# Side-chain changes at the interface of a minibinder with THEM4

The target was the acyl-coenzyme A thioesterase THEM4 from Solirubrobacterales, possibly a single domain of the full protein.

Target sequence: MGLRLRVDGDRVRGNVRFDRRQEGAPGFAHGGAVATVLDDALGSVLILIERPAVTANLNVDFRAPAFLHHDLDIEAWCEQTDGRKLHLAGRLLDGETVLAEARGLFIEVDVDHFRRGGRELPEPWVSWAGRSAGD

Starting minibinder, 75 residues: SKRERLLRKAKEIVDRRIEEFKRETGEEVELEVEIEPDGDGYRPVVYLLKKSFSHLAFMFHIEVYREVLEFVERQ

In silico complex, binder last:
């Protein structure tokens, strides 16, 4: 899928263009593909605000179908934080039409929890180690 | 023009950082840079073209964006 993201202040914004590889119903993007790009945008917000977290819940409201081959706009942001609970939101648009809205609950964790994945952590993530472990 | 000069320099920064990323990680990343009007001056926009859902690429993208932003702000 043609997804590109950028930083815009404290938000993640970008563009997405679905093609036949993401087709669900004929001529439309599969709902799972829509959810996937929204989840990626929300996860990118976590990186932008430097708060490593795991997904506890992702809710996507599908408001209108996403045409293949349209240049769609995507945006995501952090709405609220409450201790370790991070409430993120995002939306997918075709011009002025809202196609889908996402809300995610993420639980902040010590970045060392991701070492269990077996990959070396990026240096910025290493600098985050220990910040949420009770400090 | 000033915009064109800023864009050329921003592209040099981006290209250098992409090569560094490839050397350090063995992975390729695609970034696009634009220079947009911002009041009486300019601001950069740096896009990450997503090839995967890896957060490493987005984290690197932020580092590059900040470097380009600092350059443009000093002009």
């Amino acid at each position: 899928m043609g997804l590109r993201l950028r930083v815009d202040g404290d938000r993640v914004r970008g563009n997405v263009r679905f093609d036949r590889r993401q087709e669900g119903a004929p001529g439309f993007a599969h709902g799972g593909a829509v959810a996937t790009v929204l989840d990626d945008a929300l996860g990118s917000v976590l990186i932008l605000i430097e708060r490593p977290a795991v997904t506890a819940n992702l809710n996507v409201d599908f408001r209108a179908p996403a045409f293949l081959h349209h240049d769609l706009d995507i945006e995501a942001w952090c709405e609220q934080t409450d201790g370790r609970k991070l409430h993120l939101a995002g939306r997918l648009l075709d011009g002025e039409t809202v196609l889908a809205e996402a809300r995610g609950l993420f639980i902040e964790v010590d970045v060392d929890h991701f070492r269990r994945g077996g990959r070396e952590l990026p240096e910025p993530w290493v600098s985050w180690a220990g910040r949420s472990a009770g400090d | 023009s000033k915009r064109e000069r800023l864009l050329r320099k921003a592209k040099e920064i981006v290209d250098r950082r992409i090569e560094e990323f490839k050397r350090e990680t063995g992975e390729e990343v695609e970034l696009e840079v634009e220079i947009e009007p911002d009041g009486d001056g300019y601001r950069p926009v740096v896009y990450l073209l997503k090839k995967s859902f890896s957060h490493l690429a987005f984290m690197f993208h932020i580092e590059v964006y900040r470097e380009v932003l600092e350059f443009v702000e000093r002009q």

The site combined a strand edge with a neighbouring helical surface. In the starting design, the binder's second strand paired with the target's L3 and L5, alongside the target's R4 and R6. The binder's following loop and second helix lay against the target helix bearing D40, S44, I47 and L48, and reached the target's P122 to W128.

All structures and outcomes here were computational predictions, and none was measured in a laboratory. Each trial applied its changes to the best design so far, the incumbent, and was compared with it. Changes always refer to binder residues.

## The paired strand and the adjoining helix

In trial 1, predicted affinity for the E32K/V46I/Y65F variant fell sharply relative to the incumbent. E32, on the binder's first strand, had formed a salt bridge with the target's R4, and lysine put a positive charge beside that arginine instead. Position 46 remained marginal to the interface, while F65 rested on the target's V7 as tyrosine had. Charge repulsion was a plausible cause, although the loss of the tyrosine hydroxyl could not be excluded.

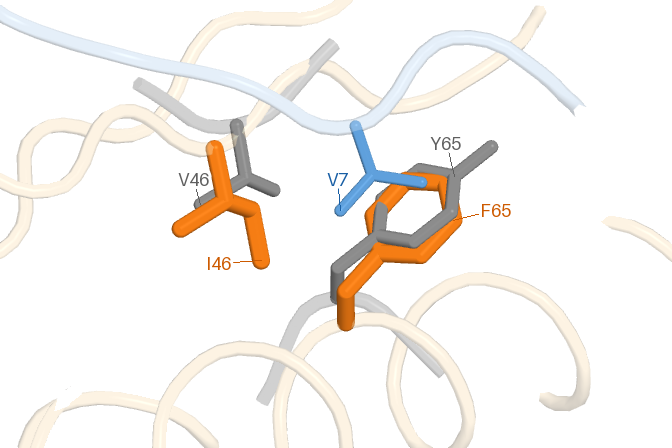
V46I and Y65F near the target's V7, with old side chains in gray, new ones in orange and target residues in blue. The close-ups each come from a single predicted structure, whose polar contacts are dashed; the text counts only contacts that most of the models share.

When K50M/H61N was introduced in trial 2, the modelled complex was much weaker. On the second strand, methionine preserved the lysine's backbone hydrogen bond to the target's L3 and its packing on L3 and L5, but could not form its salt bridge with D40. On the second helix, H61 had lain against the target's R6, which the smaller asparagine only grazed. The trial could not separate these two losses.

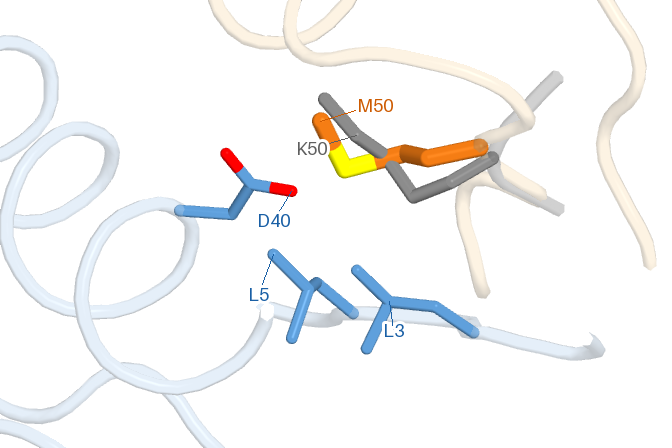
K50M with the target's L3, L5 and D40.

For trial 3, the model suggested that L49S/K50R hindered recognition of the target. The binder's L49 had packed against the target's R4, whose long aliphatic stem can support a hydrophobic neighbour, and serine scarcely reached it. Arginine at 50 retained the backbone bond and the salt bridge with the target's D40, but exchanged contact with L5 for M1. Poorer nonpolar packing along the strand may have been responsible.

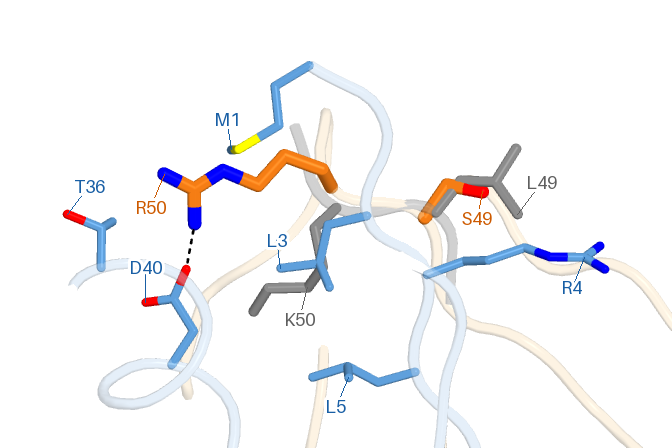
L49S and K50R with the target's M1, L3, R4, L5, T36 and D40.

Judged against the incumbent, L56E/Y65F in trial 4 conferred greatly diminished predicted binding. The binder's L56, on the second helix, had rested on the target's P122, whereas glutamate found no stable partner. F65 again kept its contact with the target's V7. Its presence in both this trial and the first cast suspicion on it, though the contacts revealed no defect.

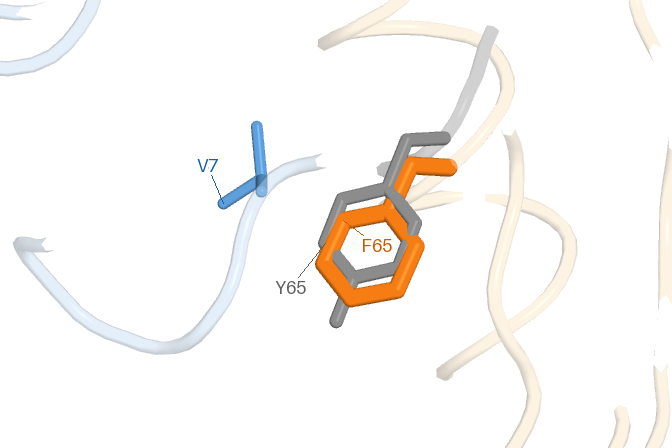
Y65F beside the target's V7.

In trial 5, Y47W/E70K was expected to come out ahead of the incumbent. On the second strand, tyrosine had packed against the target's R4 and R6. Tryptophan kept both and extended to L5, G14 and N15, while position 70 made no lasting contact as either residue. The broader indole ring, well suited to lying against arginines, was the likelier source of the gain, although the charge reversal at 70 might have contributed. Both changes were carried forward.

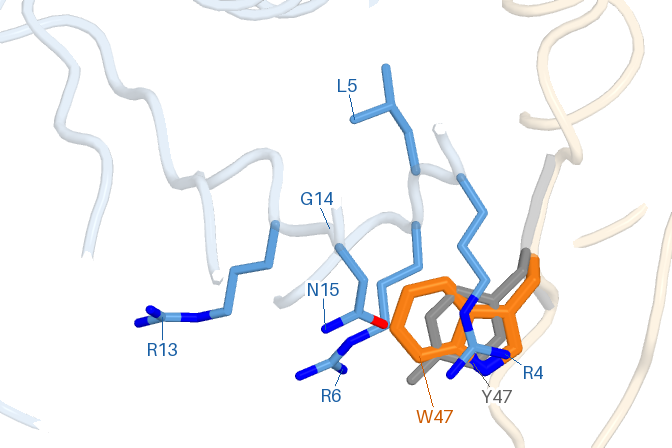
Y47W with the target's R4, L5, R6, R13, G14 and N15.

Trial 6 made the changes L48I/L49G, and the binder's predicted hold on the target became looser. Isoleucine at binder position 48 maintained the backbone hydrogen bond to the target's L5 and added packing against it. Glycine at 49, like serine before it, gave up the packing on the target's R4. Glycine also tends to destabilize strands, so position 49 seemed the more probable cause.

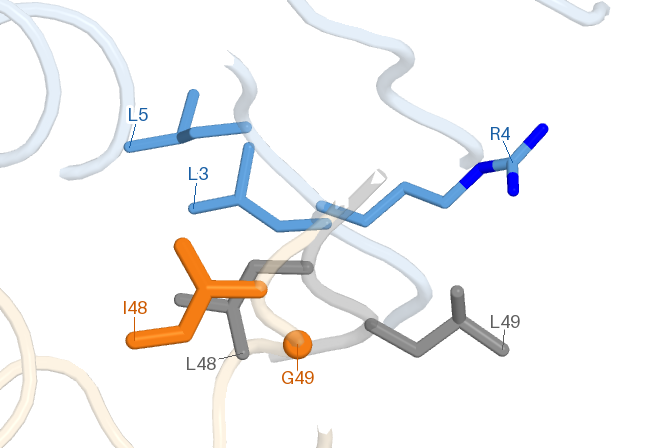
L48I and L49G with the target's L3, R4 and L5.

For the L49I/K50M/I62V variant of trial 7, predicted affinity rose. Isoleucine, a good strand former, preserved the packing on the target's R4. M50 again gave up the salt bridge with the target's D40, and on the helix V62 largely withdrew from the target's I47 and L48. Elsewhere, the binder's E32 lost its salt bridge with R4, and its loop residue F53 left the target's M1 and T36 for L3, L5 and S44.

This reseating of F53 may have helped, though it was no guarantee, since F53 had also reached the target's L3 and L5 in trial 1. Neither salt bridge was evidently essential, which in hindsight pointed to H61N in trial 2. All three changes entered the incumbent.

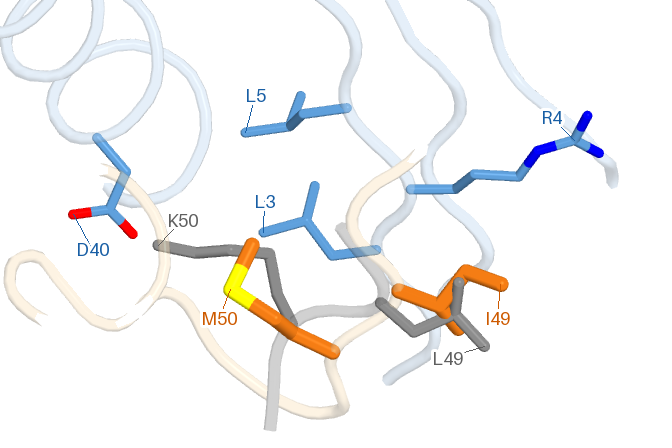
L49I and K50M with the target's L3, R4, L5 and D40.

## The surface between the target's strand and helix

When K51H/F53Y/F58L was introduced in trial 8, the predicted complex was far weaker. The binder's F53 and its helix residue F58 had both spanned the gap between the target's strand and helix, F53 touching L3, L5, D40 and S44, and F58 touching L5, V12, S44 and I47. Y53 retained only D40 and L58 only I47, while H51 lost a faint contact with the target's M1. An added hydroxyl and a smaller side chain both appeared ill suited to this largely nonpolar surface.

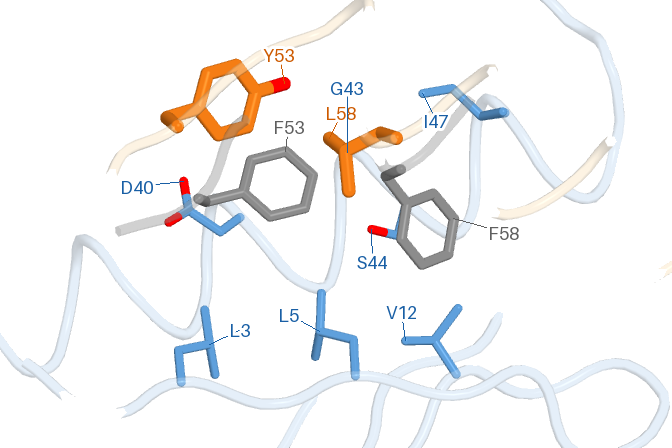
F53Y and F58L with the target's L3, L5, V12, D40, G43, S44 and I47.

The model suggested that F53I/L56I, in trial 9, severely hindered recognition. Like tyrosine, isoleucine at 53 kept the target's D40 but lost L3, L5 and S44, and I56 only brushed the target's P122. Hydrophobicity alone therefore seemed insufficient at 53, although a beta-branched residue at 56 could also have disturbed the helix.

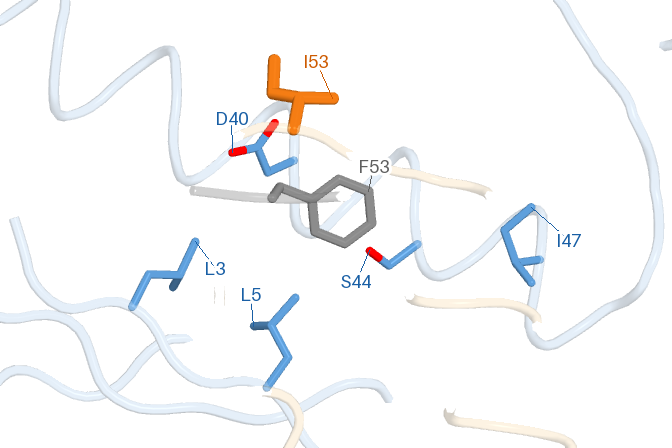
F53I with the target's L3, L5, D40, S44 and I47.

Compared with the incumbent, L56V/F58I in trial 10 gave much poorer predicted binding. Valine at 56 shifted from the target's P122 to P124. Isoleucine at 58 held the target's S44 and I47 but no longer reached L5 or V12. The unchanged binder residue F53 also lost the target's L3, L5 and S44, suggesting that the two phenylalanines depended on each other for their placement.

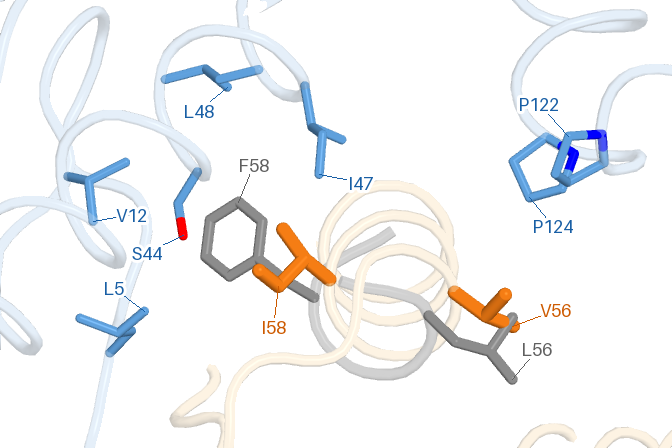
L56V and F58I with the target's L5, V12, S44, I47, L48, P122 and P124.

In trial 11, R43M/F58Y was predicted to finish far behind the incumbent. Methionine at 43, on the second strand, removed both a repulsion with the target's R6 and a salt bridge with D8. Tyrosine at 58 formed a hydrogen bond to the backbone of the target's D40 and packed on G43, S44 and I47, but abandoned L5 and V12. The binder's F53 again lost the target's strand. The new polar bond apparently did not compensate for the nonpolar packing it displaced.

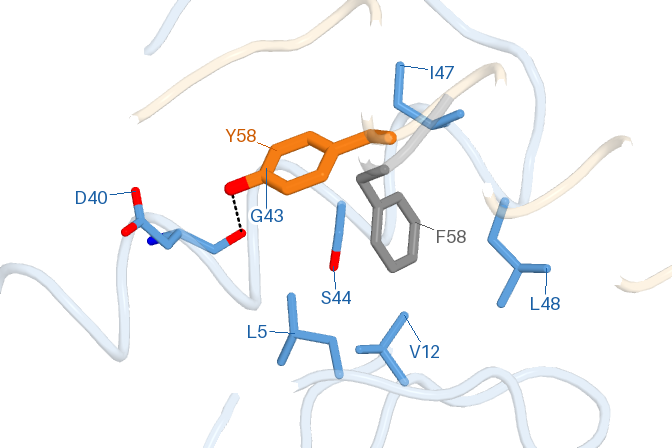
F58Y with the target's L5, V12, D40, G43, S44, I47 and L48.

## The outer contacts of the second helix

Trial 12 introduced H55V/R66K, which left the predicted hold on the target neither appreciably tighter nor looser. Valine kept the histidine's contact with the target's I47 and added W125. Lysine kept the arginine's salt bridge with the target's E50 but lost its hydrogen bond to the backbone of the target's L48. With the main contacts preserved, both positions seemed tolerant, and the incumbent was retained.

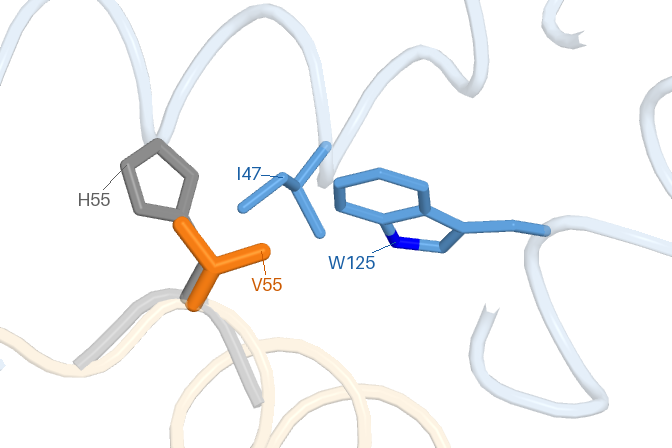
H55V with the target's I47 and W125.

For the E27M/M59A variant of trial 13, predicted affinity stayed about level. The binder's loop residue E27 lost its salt bridge with the target's R119. Methionine at 59 had touched the target's I47, P122, P124, W125 and W128, of which alanine kept only P124. These extensive contacts apparently contributed little, and neither change was adopted.

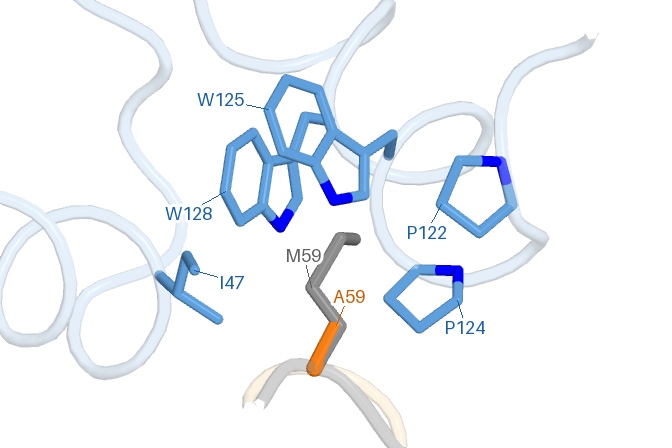
M59A with the target's I47, P122, P124, W125 and W128.

## The target's strand edge and the rim of the site

When W47Y/M50L was introduced in trial 14, the computed complex was much weaker. Tyrosine at 47 retained the target's R4 and R6 but lost L5. Leucine at 50 made the same contacts as methionine, yet the binder's F53 lost the target's L3 and L5, and its F58 lost V12. The result agreed with a preference for tryptophan at 47, although the branched leucine might equally have unsettled the neighbouring rings.

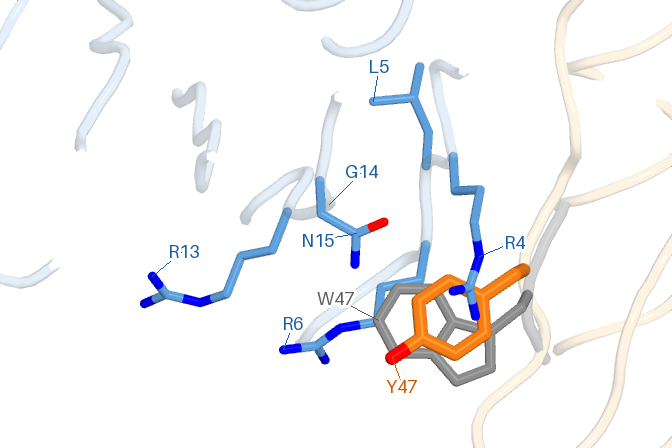
W47Y with the target's R4, L5, R6, R13, G14 and N15.

In trial 15, the model suggested that F58L/H61Q strongly impaired recognition. Leucine at 58 again failed to reach the target's L5 and V12, and the binder's F53 lost L3, L5 and S44. Glutamine at 61 exchanged the histidine's packing on the target's R6 for a hydrogen bond to the backbone of L5. As in trial 11, a new hydrogen bond did not appear to offset lost packing.

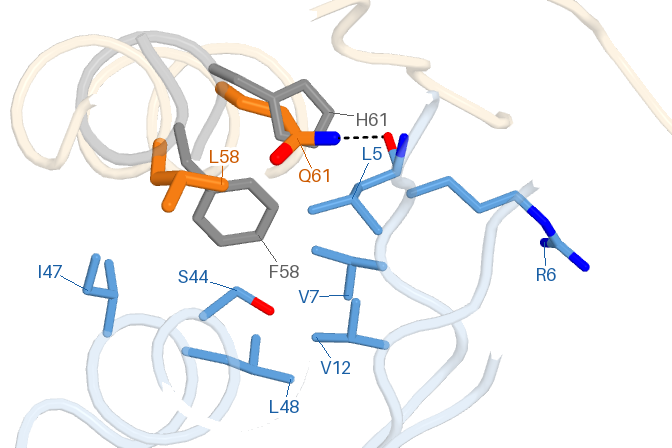
F58L and H61Q with the target's L5, R6, V7, V12, S44, I47 and L48.

Judged against the incumbent, S52E/K59 substitution M59K in trial 16 conferred improved predicted binding. Loop position 52 only grazed the target's M1 before and after. Of the methionine's contacts, lysine at 59 kept only the target's I47, and it lay near the like-charged R131. The binder's L56 also lost the target's P122. The contacts did not explain the gain, and both changes were kept.

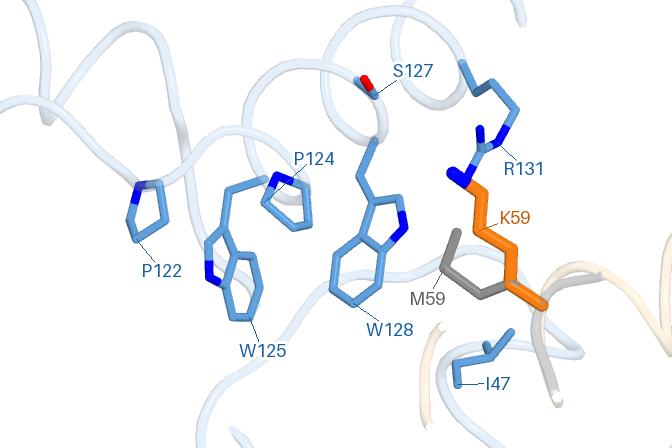
M59K with the target's I47, P122, P124, W125, S127, W128 and R131.

## The resulting design

The design from trial 16 was the best overall. It carried Y47W/L49I/K50M/S52E/M59K/I62V/E70K, had a confidently modelled interface, and was predicted to bind far better than the starting design.

Final sequence: SKRERLLRKAKEIVDRRIEEFKRETGEEVELEVEIEPDGDGYRPVVWLIMKEFSHLAFKFHVEVYREVLKFVERQ

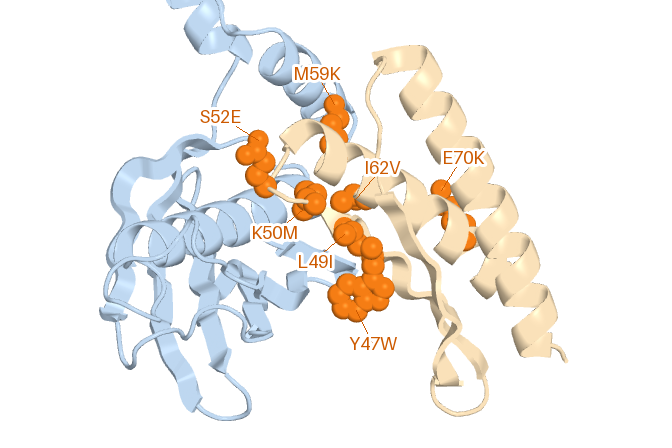
The final complex, with the target in pale blue, the binder in pale orange and side chains that differ from the start as orange spheres.

## What the target favored in a binder

Because changes were always made in combination, these preferences remained inferences. The predictions favored a strand paired through binder positions 48 and 50 with the target's L5 and L3. Along it, they favored tryptophan at 47 against the target's R4 and R6, leucine or isoleucine at 49 against R4, and methionine at 50, which needed no salt bridge with D40. The most consistent preference was for phenylalanine at binder positions 53 and 58, joining the target's L3, L5 and V12 to its helix around S44 and I47. Every variant that replaced either ring, even with tyrosine, was predicted to bind far worse.

The predictions also supported keeping the binder's L56, H61 and Y65, though on less direct evidence. Binder positions 27, 55, 59 and 66 were more permissive, and 59 did not need a large hydrophobic residue. The features to avoid were serine or glycine at 49, probably a positive charge at 32 beside the target's R4, and any polar contact gained at the cost of packing around the target's L5.